# Designing a minibinder against a FeoA family protein

The target is a FeoA family protein.

Target sequence: MKNKTSGTEFENNGENEDITYSSTIRKKVSVMDFGEYGEIVDIDNSLRGRVAGMGIRVRKTLKMITKQPVKGPVVVVVDESQISLGLDMAEKIKVEVKR

Starting minibinder: EPKPKLVDRWTDDDGNIYQLFRQVDNYYLFVKTPDGEIKLVGFFTDDPNSEFLVKKDKLYDVDEDGNLTEIEVDIDKFDFNQQ

Here is the predicted structure of the unmutated complex.
Amino acid sequence: MKNKTSGTEFENNGENEDITYSSTIRKKVSVMDFGEYGEIVDIDNSLRGRVAGMGIRVRKTLKMITKQPVKGPVVVVVDESQISLGLDMAEKIKVEVKR
Amino acid sequence: EPKPKLVDRWTDDDGNIYQLFRQVDNYYLFVKTPDGEIKLVGFFTDDPNSEFLVKKDKLYDVDEDGNLTEIEVDIDKFDFNQQ
């Protein structure tokens, strides 16, 4: 048989854009595990100019350094600075984490 | 002016020891490296809308527009030798 590549028969499933990502997962900073690194991919518009003063921008790498000892606020590292984020802000920033 | 009290402690795989202190409604996170250096790495309060930045061992409050105001921290009031 061919296996290969006969290109014409196959089914049709409507594979629409089921967006394929390389092996990464998107999650909110608020649910990152201790020690996890993620690339910042989305910052909610409601955060306005606050994030600029903290060095938080899309494409920066963020490391979670808090273990859940306190519900809500978390501490992360970006560019050798440590940033303490309240729960509201941590829920409005999303990262991509490799598995 | 109560003294800060250690309220949590954890370690990472590199041997860094994180110590979380509470003084009233303020929380201070320090790391002690394996060589014994102690550095402030985080600060937060019970206010869920406040944000803070530590850069080069200095603590800053961050306002709604991203402006920074330095906050002094008296490291001598913390007892890092607790178990």
């Amino acid at each position: 048989m061919k296996n290969k590549t006969s290109g014409t028969e196959f089914e049709n499933n409507g594979e629409n854009e089921d967006i394929t990502y390389s092996s990464t997962i998107r999650k909110k900073v608020s649910v990152m595990d201790f020690g996890e690194y993620g690339e910042i991919v989305d910052i909610d518009n409601s955060l306005r100019g606050r994030v600029a003063g903290m060095g938080i921008r899309v494409r920066k790498t963020l490391k979670m350094i808090t273990k859940q000892p306190v519900k809500g606020p978390v501490v992360v590292v970006v560019d050798e600075s440590q940033i303490s984020l309240g729960l509201d802000m941590a829920e409005k920033i999303k990262v991509e984490v490799k598995r | 002016e109560p003294k800060p009290k250690l309220v949590d402690r954890w370690t990472d795989d590199d041997g860094n020891i994180y110590q979380l202190f509470r003084q009233v409604d303020n929380y201070y996170l320090f790391v002690k490296t394996p060589d014994g250096e102690i550095k402030l790495v985080g600060f937060f309060t019970d206010d869920p809308n406040s944000e803070f930045l530590v850069k080069k061992d200095k603590l800053y409050d961050v306002d709604e527009d991203g402006n920074l105001t330095e906050i002094e921290v008296d490291i001598d009031k913390f007892d890092f030798n607790q178990q």

All structures and binding effects described here come from computation, and none has been measured.

## The binder's fifth strand and the loop before it

The first variant is F52Y, and its predicted binding is better than that of the starting design. Position 52 lies in the binder's fifth strand, where phenylalanine and tyrosine both make a main-chain hydrogen bond with the target's strand residue S84. The new contact appears elsewhere, between the backbone of binder D63 and target R50. The added hydroxyl has no evident partner on the target, so any benefit may be indirect. F52Y becomes the incumbent, the design on which further changes are made.

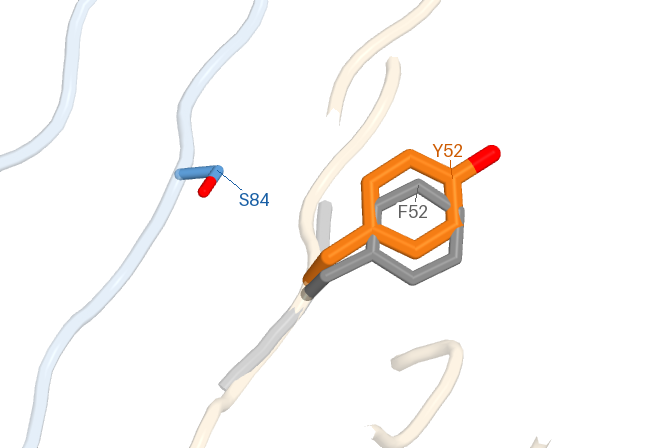
F52Y beside target S84, with the old side chain in gray, the new one in orange and target residues in blue. In every panel, a dashed line is a polar contact in that particular model; only those that persist from model to model count as bonds in the text.

Y52H leaves the design a weaker predicted binder than the incumbent. Histidine preserves the main-chain bond to S84, but the link from binder D63 to target R50 disappears. A smaller, more polar ring may support this strand less well than tyrosine does, although that is only an inference. Y52 stays.

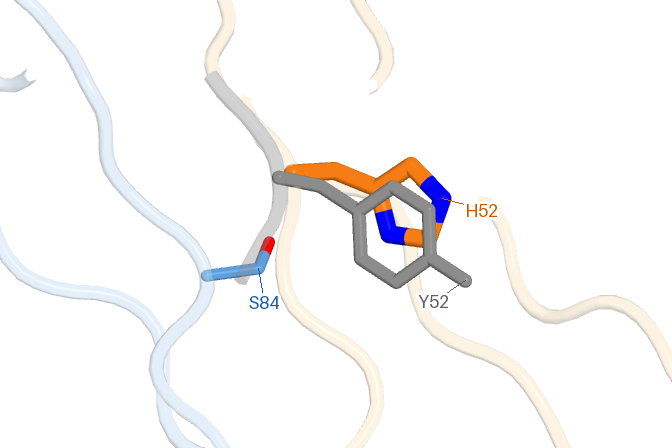
Y52H shown with target S84.

With P48I, the predicted stability of the complex is essentially unchanged. In this binder loop, proline touches target D88 and forms main-chain hydrogen bonds with L87, D88 and M89. Isoleucine retains only the bond to L87, while resting against L87 and P73. Binder Y52 also settles against target S84, and the D63 bond to R50 drops out. Added packing plausibly offsets the lost hydrogen bonds, and evidently the D63 bond can go without a net penalty. P48 is retained.

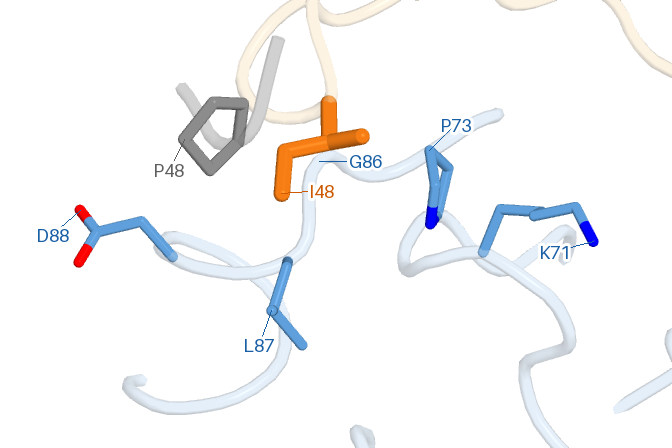
P48I among target K71, P73, G86, L87 and D88.

The binder with E51I is predicted to outbind the incumbent. Back in the fifth strand, glutamate forms a salt bridge with target R50 while lying against I83, L85 and M89, an oily setting for a charged group. Isoleucine gives up the salt bridge and the I83 contact, and nestles among R50, M54, L85 and M89. Nearby, binder N49 comes to touch target M89, and P48 loses its main-chain bond to L87.

The likely lesson is that covering this hydrophobic patch is worth more than the ion pair. Arginine has a nonpolar stem, so even R50 can be a packing partner. The incumbent is now F52Y+E51I.

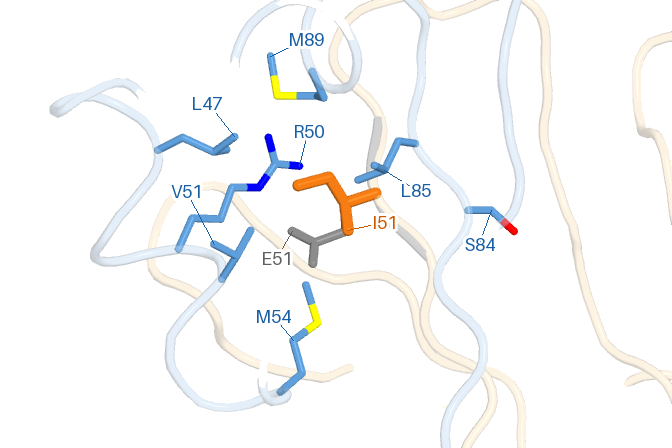
E51I with target L47, R50, V51, M54, S84, L85 and M89.

Predicted binding after I51M is on par with that of the incumbent. The longer, more flexible methionine keeps R50, L85 and M89, lets go of M54, and reaches the target's helix residues L47 and V51. Both side chains do equally well despite their different shapes, which suggests that nonpolar character matters more here than an exact fit. I51 stays.

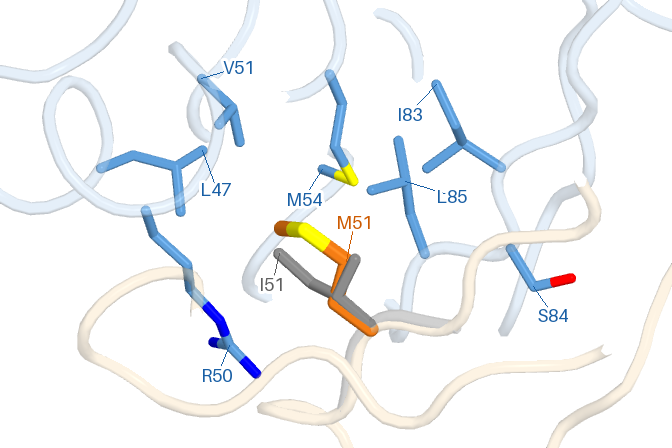
I51M with target L47, R50, V51, M54, I83, S84 and L85.

## Contacts around target R50, M54 and L87

D63E leaves an equally good binder in the prediction. This residue in the binder's sixth strand hydrogen-bonds to target R50 through its backbone, and glutamate does the same. Neither acid forms a salt bridge with the arginine, so the extra length has no apparent use. The change is not kept.

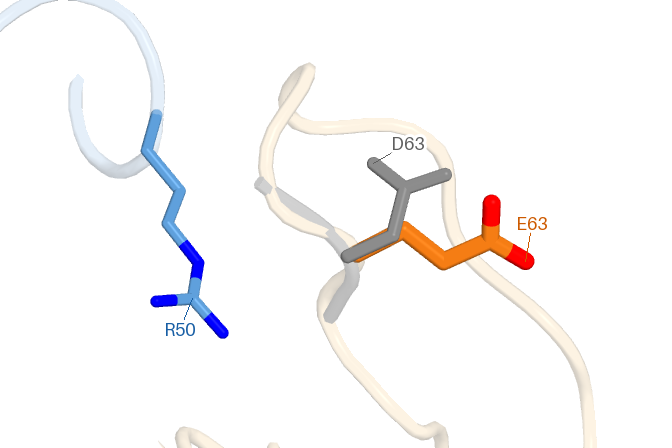
D63E near target R50.

L53K has no appreciable effect on the modelled stability of the complex. Leucine, in the fifth strand, leans on target M54. Lysine maintains that contact and extends to S81 and I83. Its hydrocarbon stem can probably stand in for leucine, but the charged tip finds no ionic partner on the target, and the wider reach earns nothing. L53 remains.

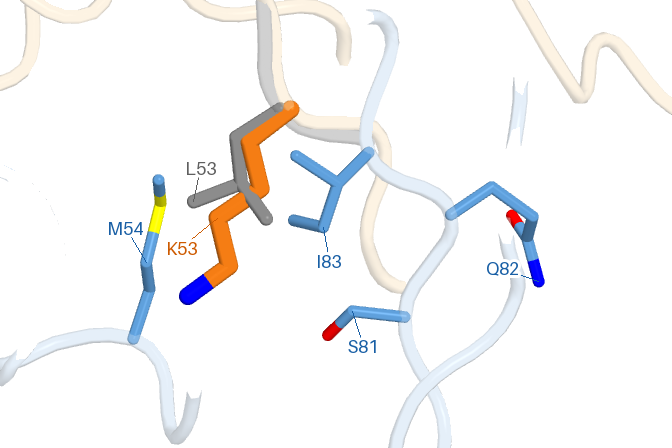
L53K alongside target M54, S81, Q82 and I83.

The binder with P48V is predicted to match the incumbent. Valine preserves the loop's main-chain bonds to target D88 and M89, still touches D88, and adds contact with L87. As with isoleucine, the loop appears to manage without proline's rigid ring, yet gains nothing overall from a branched side chain. Proline stays.

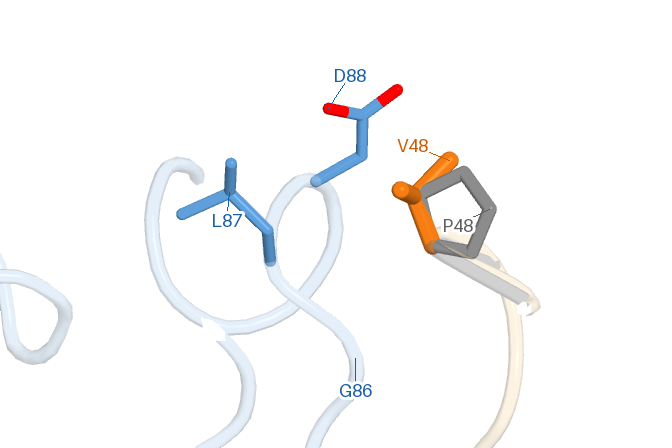
P48V next to target G86, L87 and D88.

## The binder's sheet face and flanking loops

Computed binding after V41F is level with that of the incumbent. From the binder's fourth strand, valine sits against target I65 and Q82, and phenylalanine meets those same residues. There seems to be room for a ring, but it recruits no new partner, so V41 is retained.

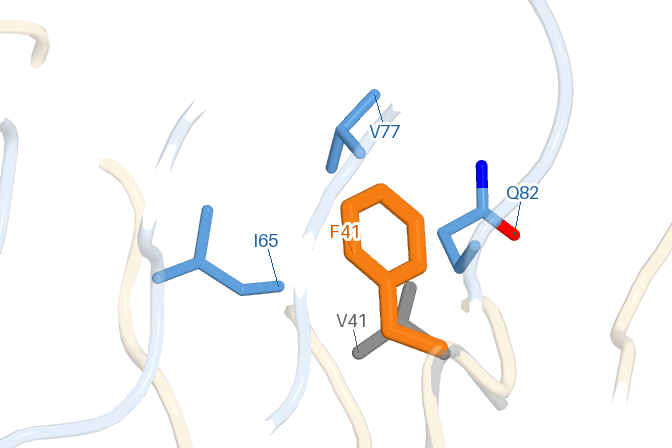
V41F with target I65, V77 and Q82.

E64Y leaves the design neither stronger nor weaker as a predicted binder. The glutamate in this binder loop only grazes target R50, and so does tyrosine. An acid could in principle pair with arginine, and an aromatic ring could stack on it, but the position seems too peripheral for either. E64 stays.

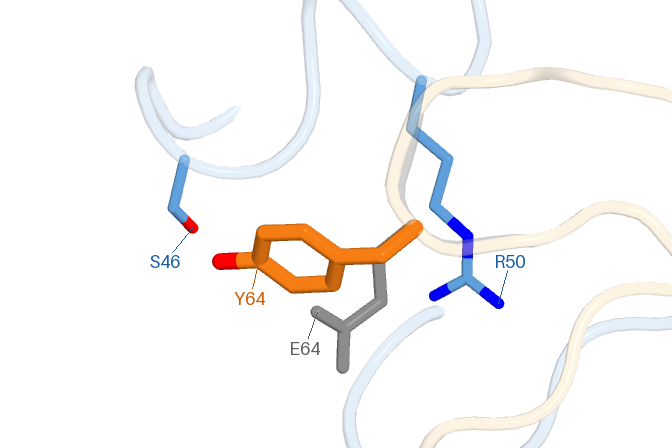
E64Y near target S46 and R50.

L29E is predicted to destabilize the complex severely. Leucine, in the binder's third strand, rests on target V75, whereas glutamate makes no lasting contact with the target. The damage also spreads to binder W10, which loses its hold on target F34 and T66 and its hydrogen bond to the backbone of I65.

Burying a carboxylate against valine would mean stripping away its water with nothing to compensate. The losses at W10 suggest that this side of the interface loosens instead. L29 stays in place.

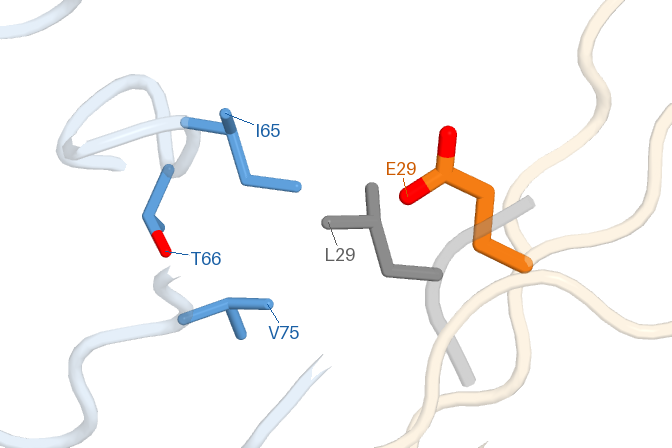
L29E facing target I65, T66 and V75.

The binder with S50T is expected to bind about as well as the incumbent. Binder position 50, in the loop leading into the fifth strand, makes a main-chain hydrogen bond with target G86 as either serine or threonine. The extra methyl adds no contact, and the change is dropped.

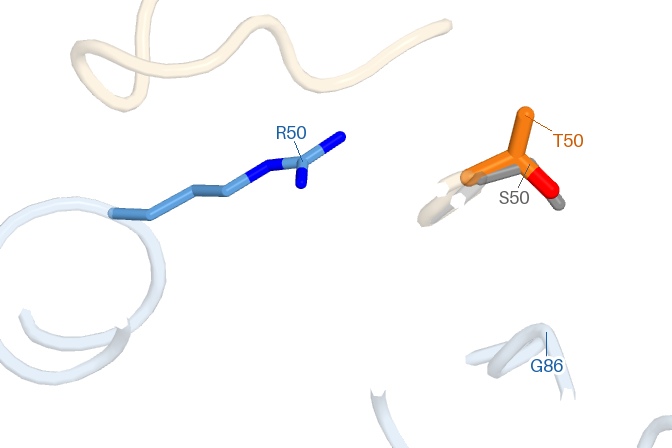
S50T beside target R50 and G86.

After D63L, predicted binding is comparable to the incumbent's. Leucine makes the same backbone hydrogen bond to target R50 that aspartate does. Together with D63E, this is a useful check on an acid near an arginine: removing the charge costs nothing evident, as expected if the main chain does the work. D63 is retained.

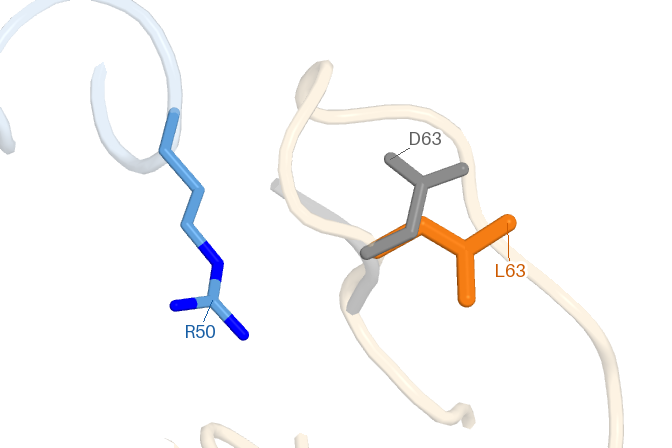
D63L near target R50.

## The region around target F34, K63 and I65

D14I leaves the binder's predicted strength about where it was. The aspartate, in a binder loop, merely brushes target K63, and isoleucine has no persistent partner on the target. Such a glancing contact probably contributes little, even between opposite charges. D14 stays.

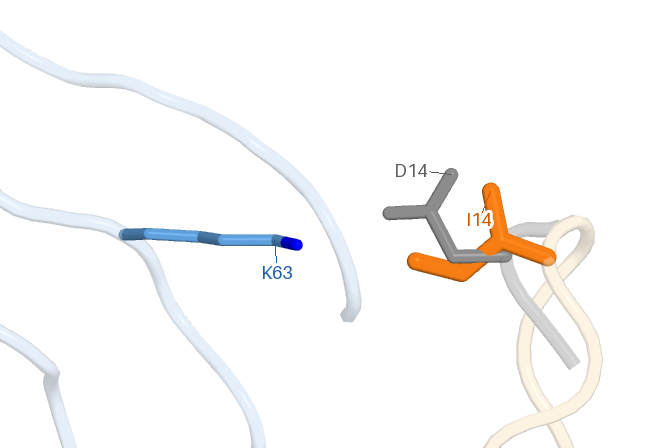
D14I shown with target K63.

W10F leaves the modelled complex about as stable as before. Tryptophan, in the binder's first strand, lies against target F34, T66 and K67 and donates a hydrogen bond to the backbone of I65. Phenylalanine lacks the ring NH needed for that bond but keeps the packing. This suggests that aromatic coverage is the main job here and the hydrogen bond is dispensable. W10 is kept, since the swap offers no gain.

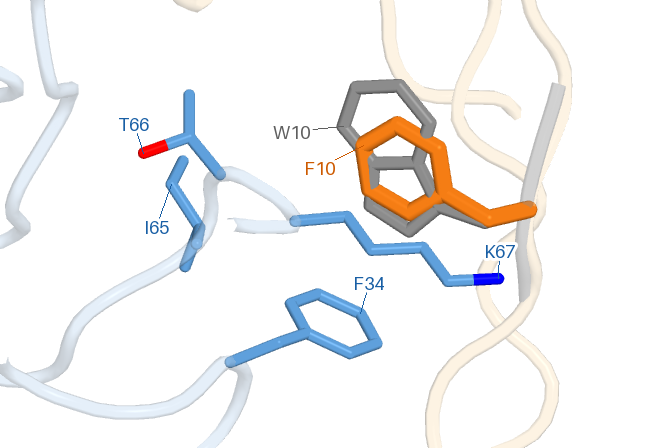
W10F against target F34, I65, T66 and K67.

## Backbone contacts at target S84 and G86

The binder with F43Y ties with the incumbent in predicted binding. This fourth-strand residue hydrogen-bonds to target S84 through its backbone with either ring in place, and the hydroxyl picks up no target partner. The same substitution helps at position 52, so its value evidently depends on the surroundings. F43 remains.

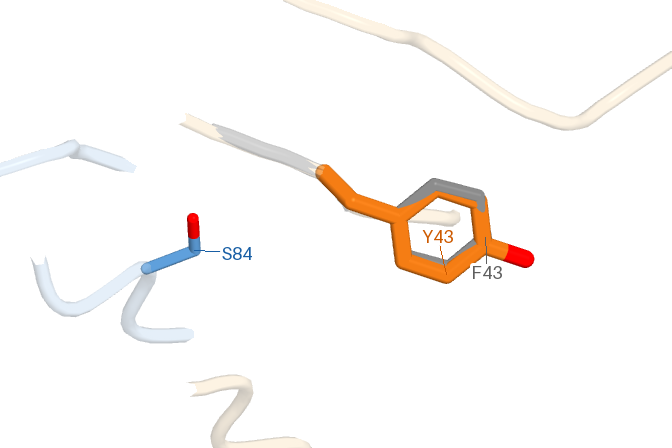
F43Y beside target S84.

Predicted binding after S50D is much the same as the incumbent's. Aspartate preserves serine's main-chain bond to target G86. Although the target's R50 is in the neighborhood, no salt bridge forms, and the change is not adopted.

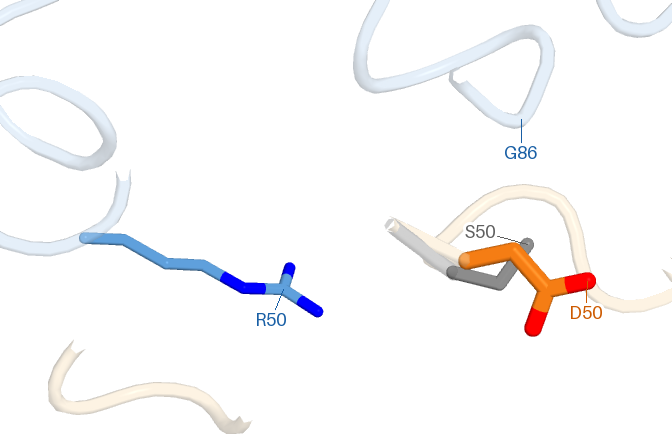
S50D with target R50 and G86.

S50K also leaves an equally good predicted binder, with the main-chain bond to target G86 intact. Serine, threonine, aspartate and lysine all perform alike, so the target appears to recognize the backbone here with little regard for side-chain charge. S50 stays.

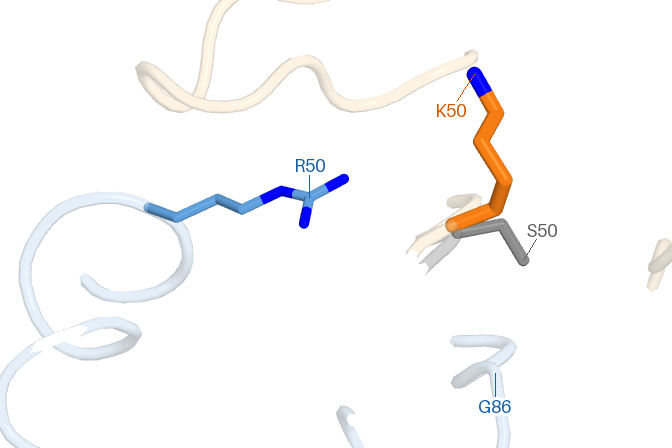
S50K with target R50 and G86.

## What this target wants from a binder

The best design is F52Y+E51I. It is predicted to bind far better than the starting minibinder, and its interface is modelled with confidence.

Final sequence: EPKPKLVDRWTDDDGNIYQLFRQVDNYYLFVKTPDGEIKLVGFFTDDPNSIYLVKKDKLYDVDEDGNLTEIEVDIDKFDFNQQ

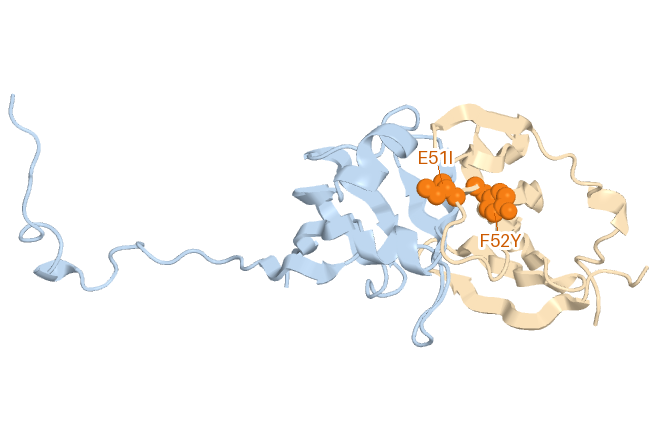
The final complex, with the target in pale blue, the binder in pale orange and the side chains that differ from the start as orange spheres.

The predictions favor a binder that pairs its backbone with the target's and covers the hydrophobic patches nearby. Binder V54 and Y52 run along target Q82 and S84, while S50 and P48 continue the main-chain bonding at G86, D88 and M89. The backbones of binder N49, V62 and D63 engage target R50. Position 52 does best with tyrosine, ahead of both phenylalanine and histidine.

Position 51 wants a nonpolar side chain, either isoleucine or methionine, against target L85, M89 and R50. Position 29 should keep its leucine against V75, and position 10 works with either tryptophan or phenylalanine over F34, T66 and K67. Binder D12, Y18, F44 and V62 supply further packing, and V54 further backbone pairing, but their side-chain preferences are untested.

The main thing to avoid, according to the predictions, is an acid facing a hydrophobic patch: glutamate is very costly at 29 and inferior at 51 even with a salt bridge. Histidine at 52 is also disfavored. Positions 14, 41, 43, 48, 50, 53, 63 and 64 tolerate the substitutions tried, but extra bulk or altered charge there brings no predicted gain.